# Mutating a minibinder against a Rhodanobacter ASCH domain protein

The target was an ASCH domain-containing protein from an unclassified Rhodanobacter, possibly a single domain of it.

Target sequence: MSTKSARIDYLAAALSAQFPARSVTRTFRMHTERPDSELEPGLFTVLGNGVADYPYEHSDYGPGLDAPAQTELGALRLIVTGQIKLAEGTEGAQVEAAEFDMLADLEAFANAAIGDDKLVTLRLLNARQSAQLDAPYGWIHTEWLLPLLEE

Starting binder sequence: DSRKRTVRLFLENVKEFFPPYADEVDRLIDELENTDTDDPSLRAFVDRAWDVRFRIYEEHKGR

In silico complex, binder last:
């Protein structure tokens, strides 16, 4: 198992330990492929999303530019998704509230990470929600950086 | 404190990647050594360290 995969596994285990009432997995699947028992309490999926050569991989290096300098910042890019299924007939605003509850848990996790030397430099970058498109299903999508400081 | 060691390595990486900023980063490393190990103090320092890293990157890419 790669060192990067082990760091992602570690983060997922820490998240699961902090929120034992929720489900946590390393494999994303569409809600139609997940049992209700995983979705109803809210399901986090923790994914690798490459390595950041720079903290901001964006348009400054647009198409046709030379590769960035060889120096690597050594940060693992991560995605944590949340998926939830609420009761039939649940309105979009109630789904939105449940998504904010999942986001609040991830914010609390980011704050608690300061207590763990393997996660102390973890950074939550941004979050997005379903915009009520799939009620009674909800989802969130969050992006993170975790520096690769050893090995 | 192993957490301070990790944050120090984070800052050493910034210095390695952006040598023209070494003096500024060395001052942050010195400040880290004097930061209390309680969670709020370390949280605040790490947040500042990330903000500095993002700013150095933005300034560097303009060169």
């Amino acid at each position: 198992m790669s060192t990067k995969s082990a760091r992602i596994d570690y983060l997922a285990a820490a998240l699961s330990a902090q929120f034992p009432a929720r489900s946590v997995t390393r494999t994303f699947r569409m809600h139609t492929e997940r049992p209700d028992s995983e979705l109803e309490p809210g399901l986090f999926t923790v994914l690798g999303n490459g390595v950041a050569d720079y903290p901001y991989e964006h348009s400054d290096y647009g198409p046709g530019l030379d590769a960035p300098a060889q120096t690597e910042l050594g940060a693992l890019r991560l995605i944590v998704t949340g998926q939830i299924k609420l009761a039939e007939g649940t309105e979009g605003a109630q789904v939105e509230a449940a998504e904010f509850d999942m986001l609040a848990d991830l914010e609390a996790f980011a704050n608690a990470a300061i207590g763990d030397d393997k996660l102390v430099t973890l950074r939550l970058l941004n979050a997005r929600q379903s915009a009520q498109l799939d009620a009674p299903y909800g989802w969130i999508h969050t992006e993170w950086l975790l520096p690769l400081l050893e090995e | 404190d192993s957490r301070k060691r990790t944050v120090r390595l984070f800052l050493e990486n910034v210095k390695e990647f952006f040598p023209p900023y070494a003096d500024e980063v060395d001052r942050l490393i010195d400040e880290l050594e004097n930061t209390d190990t309680d969670d709020p103090s370390l949280r605040a320092f790490v947040d500042r360290a990330w903000d500095v890293r993002f700013r150095i990157y933005e300034e560097h890419k303009g060169r």

All structures and outcomes here were computed, so better and worse refer to predictions, not measured affinities.

## Step 1: Asp39 to Asn

Binder Asp39, which lay in helix 3 against the target's Ile114, was mutated to Asn. Predicted affinity was higher, and this design became the current lead.

Asn39 kept the Ile114 contact, and binder Arg3 now also reached target Val120. A neutral amide may sit more comfortably than a carboxylate beside a hydrophobic side chain, since shielding a charge from water is costly.

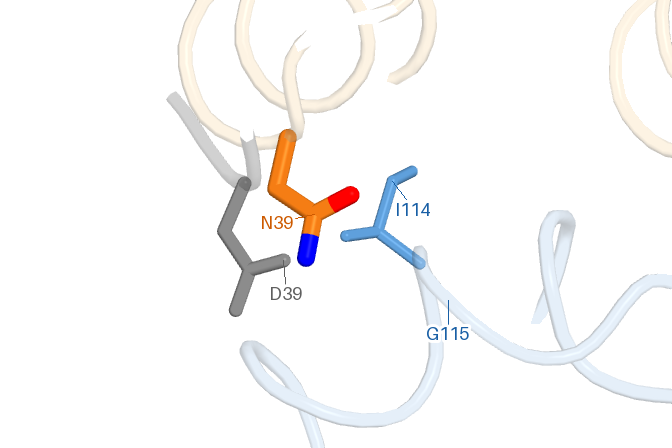
Asp39 to Asn, with the old side chain in gray, the new one in orange, and target Ile114 and Gly115 in blue. Here and below, any dashes link polar atoms that lie close in one sampled model; the discussion ignores those that don't recur across predictions.

## Step 2: Trp50 to Phe and Arg53 to Leu

Both mutations fell in helix 3. Binder Trp50 had hydrogen-bonded to the target backbone at Thr121 and rested against Arg123, Leu145 and Pro147, while binder Arg53 only grazed target Gly74 and Ala75. The variant ranked far lower and was discarded.

The binder shifted, leaving Phe50 against target Thr121 and Arg123, and Leu53 against target Pro55. Binder Asp51 lost its salt bridge to Arg123, and binder Phe54 left Leu145. Phenylalanine is smaller than tryptophan and lacks its ring NH, a plausible cause, although neither mutation was tested alone.

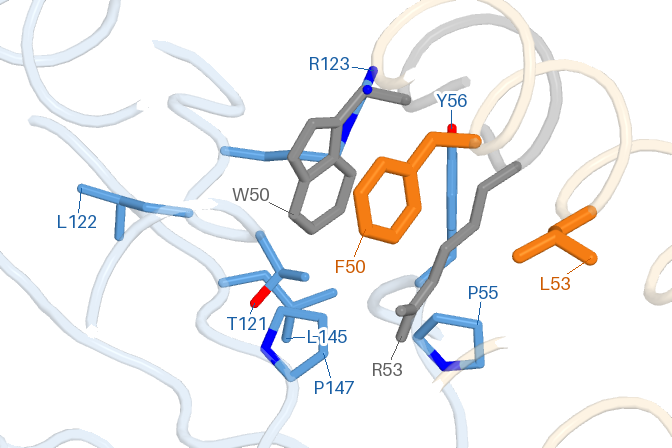
Trp50 to Phe and Arg53 to Leu, with target Pro55, Thr121, Arg123, Leu145 and Pro147.

## Step 3: Phe17 to Leu

In helix 1, binder Phe17 touched target Glu72 and Leu73. Replacing it with Leu left predicted affinity about the same, and the current lead stayed.

Leu17 met target Gln70 instead, suggesting that an aromatic ring was dispensable here.

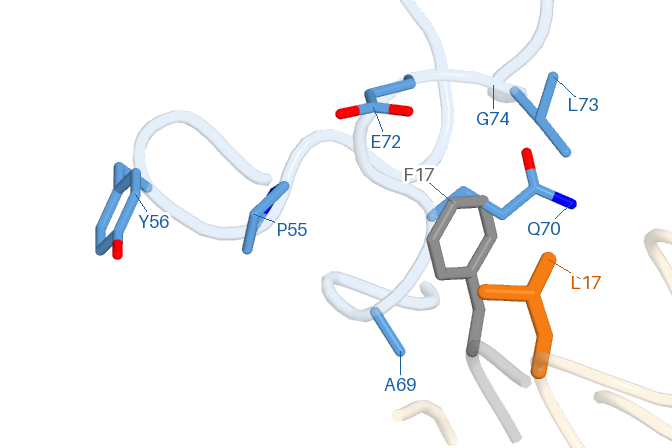
Phe17 to Leu, with target Gln70, Glu72 and Leu73.

## Step 4: Phe17 to Gln, Pro19 to Leu and Arg53 to Asn

Of these binder residues, Phe17 lay against target Glu72 and Leu73, Pro19 in the following loop had no steady partner, and Arg53 skimmed target Gly74 and Ala75. The predicted effect was neutral, and none was kept.

Gln17 touched target Tyr54 and hydrogen-bonded to the Leu73 backbone, while Leu19 reached target Tyr56. Binder Tyr57 also met Tyr54, as Asn53 faintly did. These new contacts may simply have offset those given up.

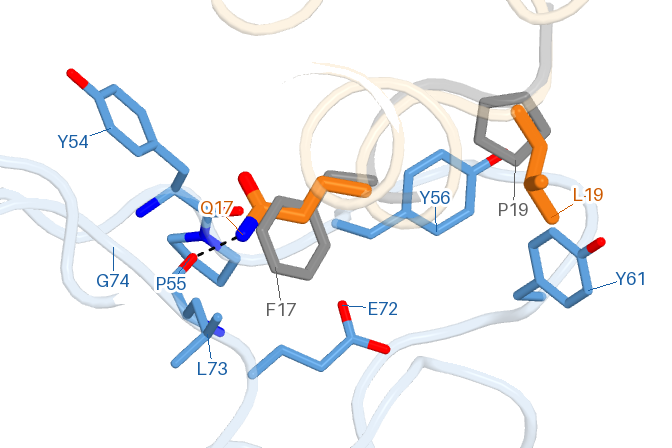
Phe17 to Gln and Pro19 to Leu, with target Tyr54, Tyr56, Glu72 and Leu73.

## Step 5: Arg3 to Gln

Binder Arg3, early in helix 1, hydrogen-bonded to the target backbone at Ile114 and lay along Gly115, Asp117 and Val120. With Gln there, the design was predicted to bind worse, so Arg3 stayed.

Gln3 kept the latter contacts but moved its hydrogen bond to the Gly115 backbone. Arginine's longer reach and its positive charge near the acidic Asp117 probably suited this site better.

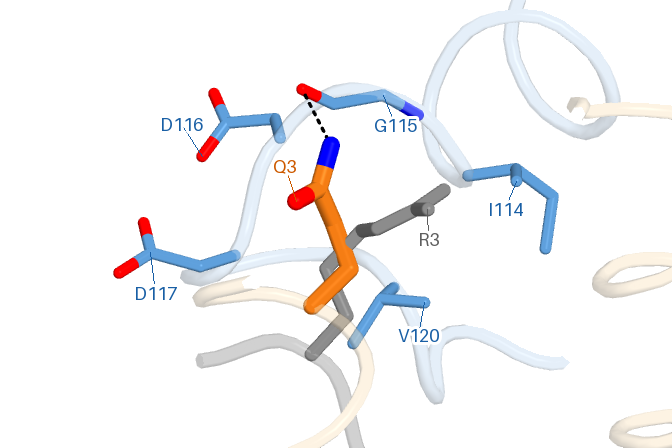
Arg3 to Gln, with target Ile114, Gly115, Asp117 and Val120.

## Step 6: Arg43 to Trp

In helix 3, binder Arg43 hydrogen-bonded to the backbone of target Ala110 and leaned on Ile114 in the same target helix. Its mutation to Trp had a strongly negative predicted effect and was rejected.

The binder could no longer be placed reliably, so no new contacts could be read. Arginine offers a flexible nonpolar stem with a charged, hydrogen-bonding tip, which a rigid indole probably could not imitate.

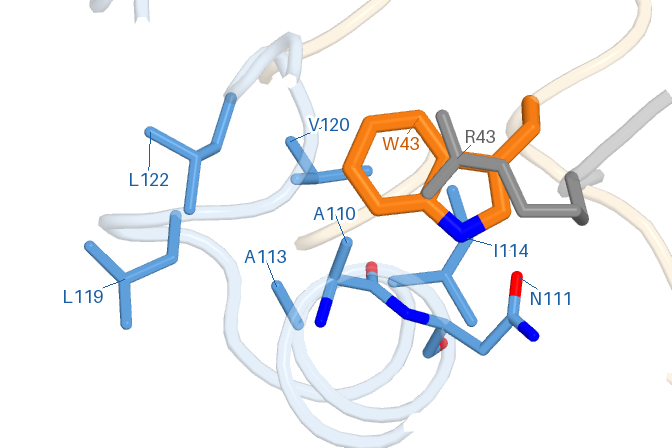
Arg43 to Trp, laid onto the earlier design's pose, with target Ala110, Asn111 and Ile114.

## Step 7: Arg43 to Phe and Phe54 to Tyr

This step replaced binder Arg43, the partner of target Ala110 and Ile114, and added a hydroxyl to binder Phe54, which touched target Leu145. Predicted affinity was far lower, and the current lead was retained.

No trustworthy arrangement of the complex emerged. A phenyl ring cannot supply the hydrogen bond to Ala110, which may explain the drop, but Tyr54 in the binder could also have contributed.

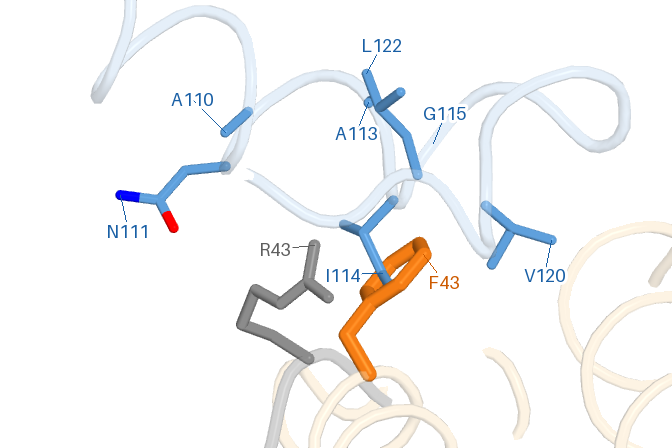
Arg43 to Phe, superimposed on the earlier design's pose, with target Ala110 and Ile114.

## Step 8: Phe18 to Tyr, Arg43 to Glu and Asp51 to Glu

The binder's loop residue Phe18 brushed target Tyr61, Arg43 held target Ala110 and Ile114, and Asp51 formed a salt bridge with target Arg123. The triple mutant ranked far lower and was dropped.

Its position on the target was uncertain. Glutamate at position 43 reverses the charge and cannot donate a hydrogen bond to a backbone carbonyl, a likely problem, though the individual effects were not separated.

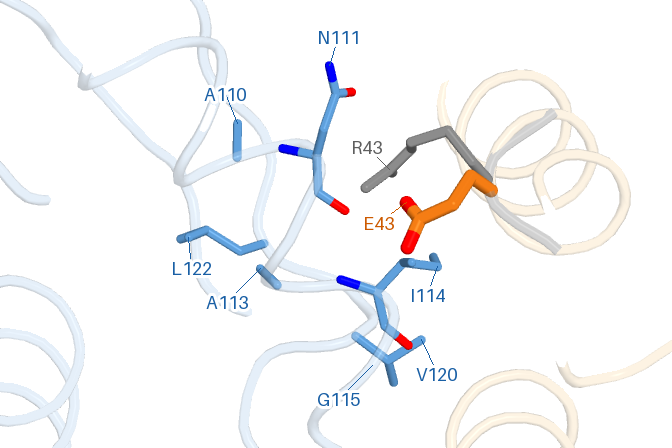
Arg43 to Glu, overlaid on the earlier design's pose, with target Ala110 and Ile114.

## Step 9: Glu16 to Leu, Arg43 to Tyr and Phe54 to Trp

Binder Glu16 in helix 1 had touched target Pro68, while Arg43 met target Ala110 and Ile114, and Phe54 met target Leu145. This combination was predicted to bind much worse and was not kept.

Again the model gave no dependable placement. Loss of Arg43 was the thread shared with steps 6 to 8, although the accompanying mutations may have added to the damage.

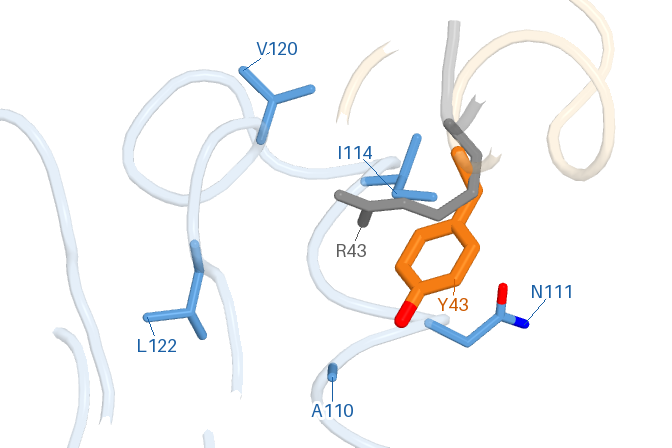
Arg43 to Tyr, with target Ala110, Asn111 and Ile114.

## Step 10: Leu9 to Arg and Leu42 to Tyr

Binder Leu9 in helix 1 lightly touched the target's tail, Leu149 to Glu151, and binder Leu42 in helix 3 sat against target Ile114. The predicted effect was negative, so both leucines stayed.

Arg9 hydrogen-bonded to the backbone of target Glu150, Tyr42 still met Ile114, and binder Phe18 and Arg53 reached target Leu73. However, binder Arg3 lost target Val120, Asn39 lost Ile114, and Asp47 lost its salt bridge to target Arg123. The bulkier pair may have disturbed contacts worth more than those it added.

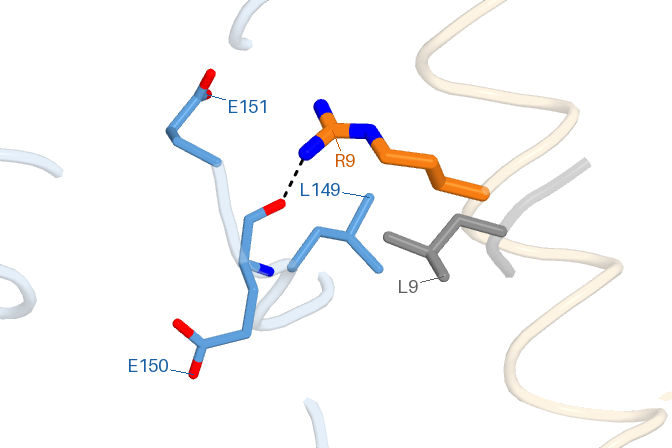
Leu9 to Arg, with target Leu149, Glu150 and Glu151.

## Step 11: Phe17 to Gln, Phe18 to Tyr and Tyr57 to Glu

Binder Phe17 rested on target Glu72 and Leu73, while Phe18 and the helix 3 residue Tyr57 made glancing contact with target Tyr61 and Asp53, respectively. The variant ranked about level with the current lead and was set aside.

Gln17 kept Glu72, Tyr18 found no stable partner, and binder Arg3 lost target Val120. Binder Glu57 sat near the likewise negative Asp53. These changes may have been tolerated because the mutated positions lay at the interface's edge.

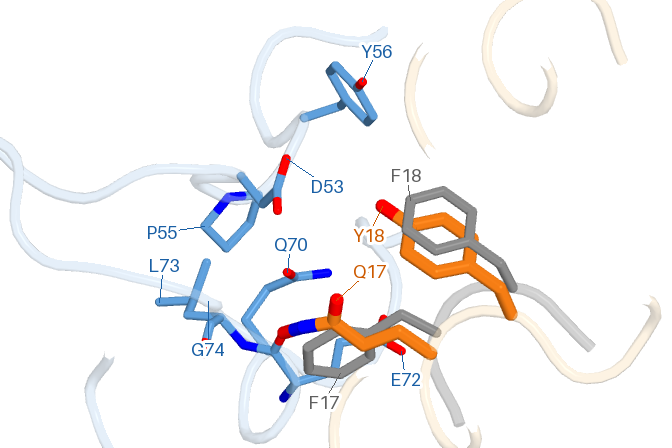
Phe17 to Gln and Phe18 to Tyr, with target Pro55, Glu72 and Leu73.

## Step 12: Phe10 to Trp and Asn13 to Gln

In helix 1, binder Phe10 nestled against target Thr121, Pro147 and Leu149, while Asn13 scarcely reached target Glu72 and Leu149. The double mutant was predicted to bind better and became the current lead.

Trp10 covered the same partners with a larger ring, and Gln13 hydrogen-bonded to the backbone of target Leu148. Fuller packing, the longer reach of glutamine, or both could account for the gain.

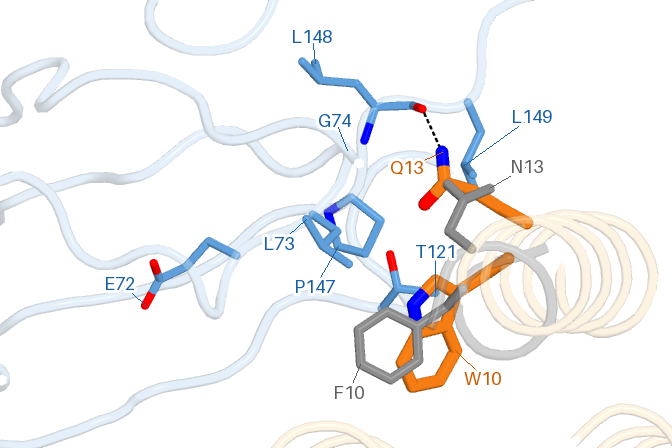
Phe10 to Trp and Asn13 to Gln, with target Thr121, Pro147, Leu148 and Leu149.

## Step 13: Arg43 to Met, Phe54 to Ile and Tyr57 to Leu

In the current lead, Arg43 bonded to the backbone of target Ala110 and touched Asn111 and Ile114. Binder Phe54 lay on target Arg123, Leu125 and Leu145, and Tyr57 on target Gln70 and Thr71. Predicted affinity was much lower after the mutations, and all were rejected.

The binder shifted. Met43 kept the packing but not the hydrogen bond, Ile54 had no lasting contact, and Leu57 met target Asp53. Binder Asp47 traded its salt bridge with Arg123 for a backbone hydrogen bond, and binder Arg53 formed a salt bridge with target Asp53. A nonpolar stem alone may be insufficient at position 43, though losing the Phe54 ring could also have mattered.

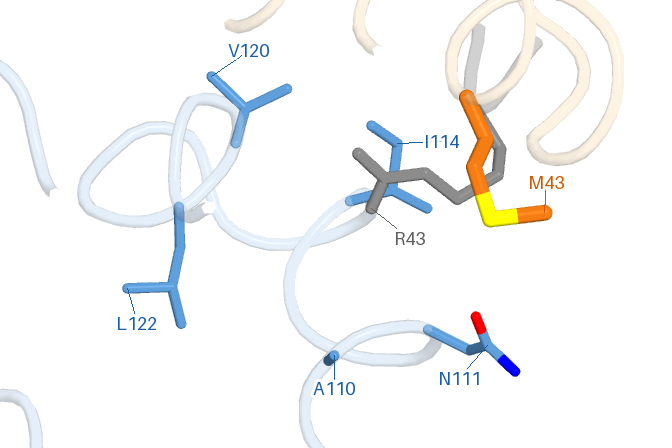
Arg43 to Met, with target Ala110, Asn111 and Ile114.

## Step 14: Ser2 to Ala

At the start of helix 1, binder Ser2 touched and hydrogen-bonded to target Asp117. Predicted affinity was essentially unchanged with Ala, and the current lead stood.

Ala2 kept the contact without the hydrogen bond. That bond probably added little, as is common where water can take its place.

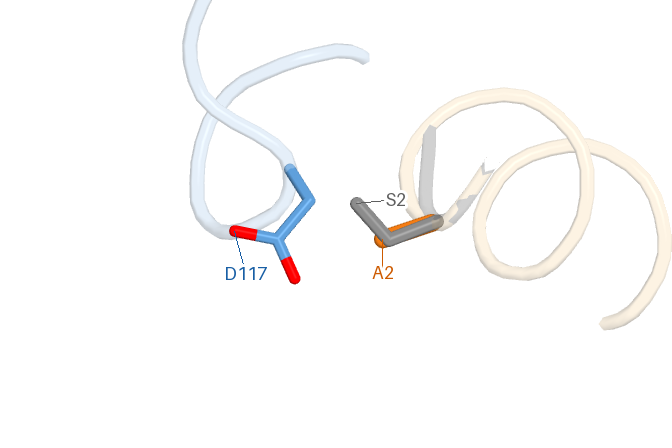
Ser2 to Ala, with target Asp117.

## Step 15: Phe18 to Tyr and Lys61 to Arg

Binder Phe18 grazed target Tyr54 and Leu73, while Lys61, late in helix 3, had no regular partner. The predicted effect was neutral, and the pair was not adopted.

Tyr18 made no steady contact and Arg61 only brushed target Glu57, consistent with conservative changes at the margin of the interface.

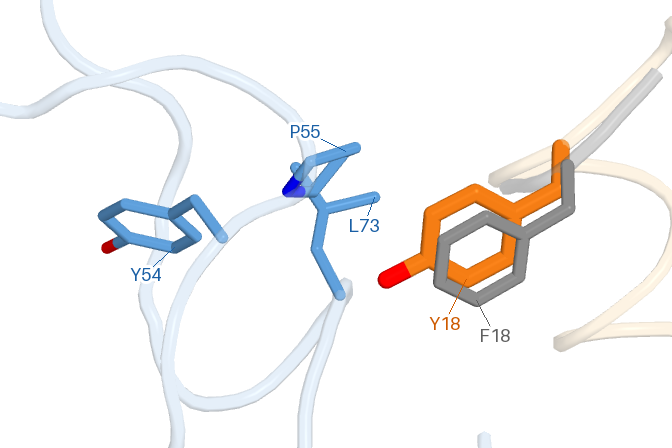
Phe18 to Tyr, with target Tyr54, Pro55 and Leu73.

## Step 16: Phe17 to Met and Arg53 to Val

Binder Phe17 sat against target Tyr54 and Leu73, and Arg53 hydrogen-bonded to the backbone of target Thr71. The variant ranked about the same, leaving the current lead in place.

Met17 kept Leu73, Val53 took up Tyr54, and binder Phe18 and Tyr57 reached target Pro55. Once more, this region seemed to accept alternative contacts of similar value.

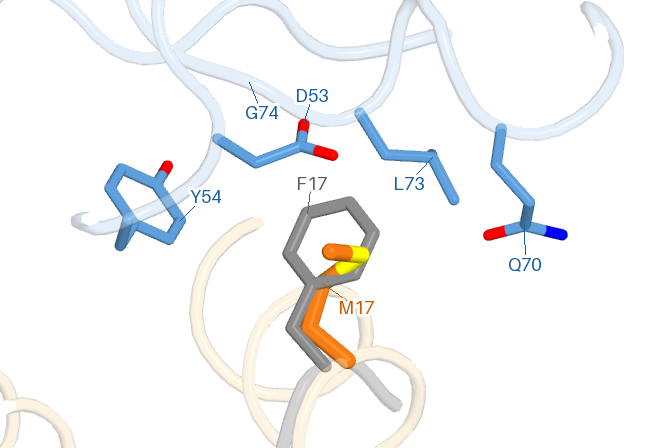
Phe17 to Met, with target Tyr54 and Leu73.

## Step 17: Ser2 to Ala, Glu16 to Arg and Phe18 to Tyr

Binder Ser2 hydrogen-bonded to target Asp117, Glu16 had no consistent contact in the current lead, and Phe18 skimmed target Tyr54 and Leu73. The variant ranked higher, and all three mutations were carried forward.

The binder shifted, and Arg16 formed a salt bridge with target Glu72, made a backbone hydrogen bond to target Tyr61, and lay against target Asp66 and Pro68. Ala2 stayed on Asp117 and Tyr18 met target Pro55. Binder Gln13 gained target Leu149, and Phe17 gained Pro68 and Glu72. A positive charge plausibly suited this acidic loop, and the other mutations had appeared in neutral variants. Still, Arg16 was never tested alone, so the gain belongs to the combination.

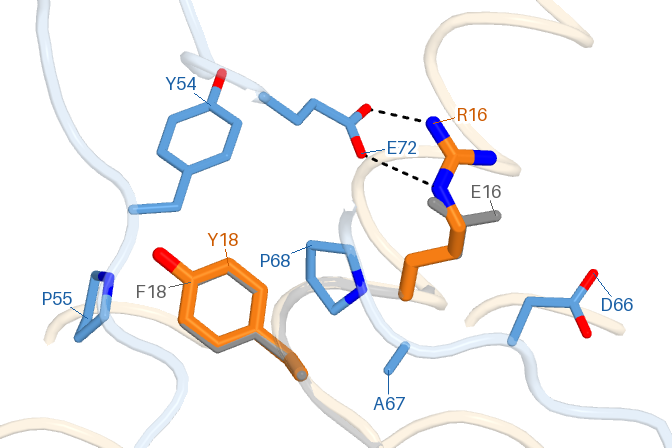
Glu16 to Arg and Phe18 to Tyr, with the old binder laid onto the new pose beside target Pro55, Asp66, Pro68 and Glu72.

## The final design and what the target favors

The best design came from step 17 and carried Ser2 to Ala, Phe10 to Trp, Asn13 to Gln, Glu16 to Arg, Phe18 to Tyr and Asp39 to Asn. It was predicted to bind far better than the start, with a confidently modelled interface.

Final binder sequence: DARKRTVRLWLEQVKRFYPPYADEVDRLIDELENTDTDNPSLRAFVDRAWDVRFRIYEEHKGR

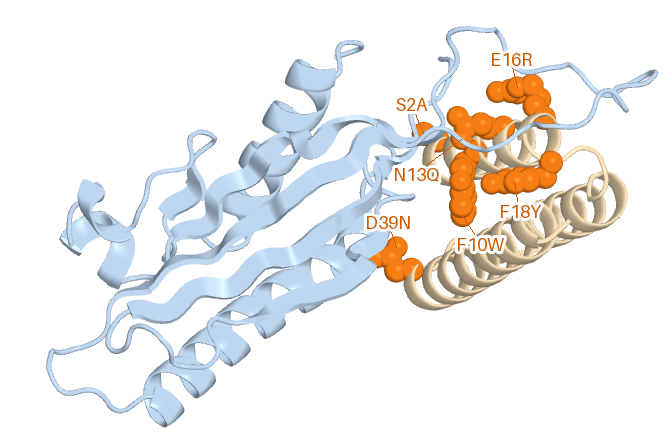
The whole final complex, with the target in pale blue, the binder in pale orange, and side chains that differ from the start as orange spheres.

In binder helix 3, the predictions favored Arg43 bonded to the backbone of target Ala110, with uncharged Asn39, Leu42 and Val46 around target Ile114. The best design also kept acidic Asp47 and Asp51 paired with target Arg123, and aromatic Trp50 and Phe54 over target Leu145, with Trp50 bonded to the backbone of target Thr121.

In helix 1, they favored Arg3 near target Ile114 and Asp117, and the large Trp10 together with hydrogen-bonding Gln13 along target Pro147 to Leu149. Positive Arg16 facing target Glu72 was favored in combination with Ala2 and Tyr18. Binder positions 2 and 17 were tolerant.

The predictions argued most consistently against replacing Arg43, since every variant lacking it ranked far lower. They also disfavored Gln at position 3, Phe50 paired with Leu53, and Arg9 paired with Tyr42.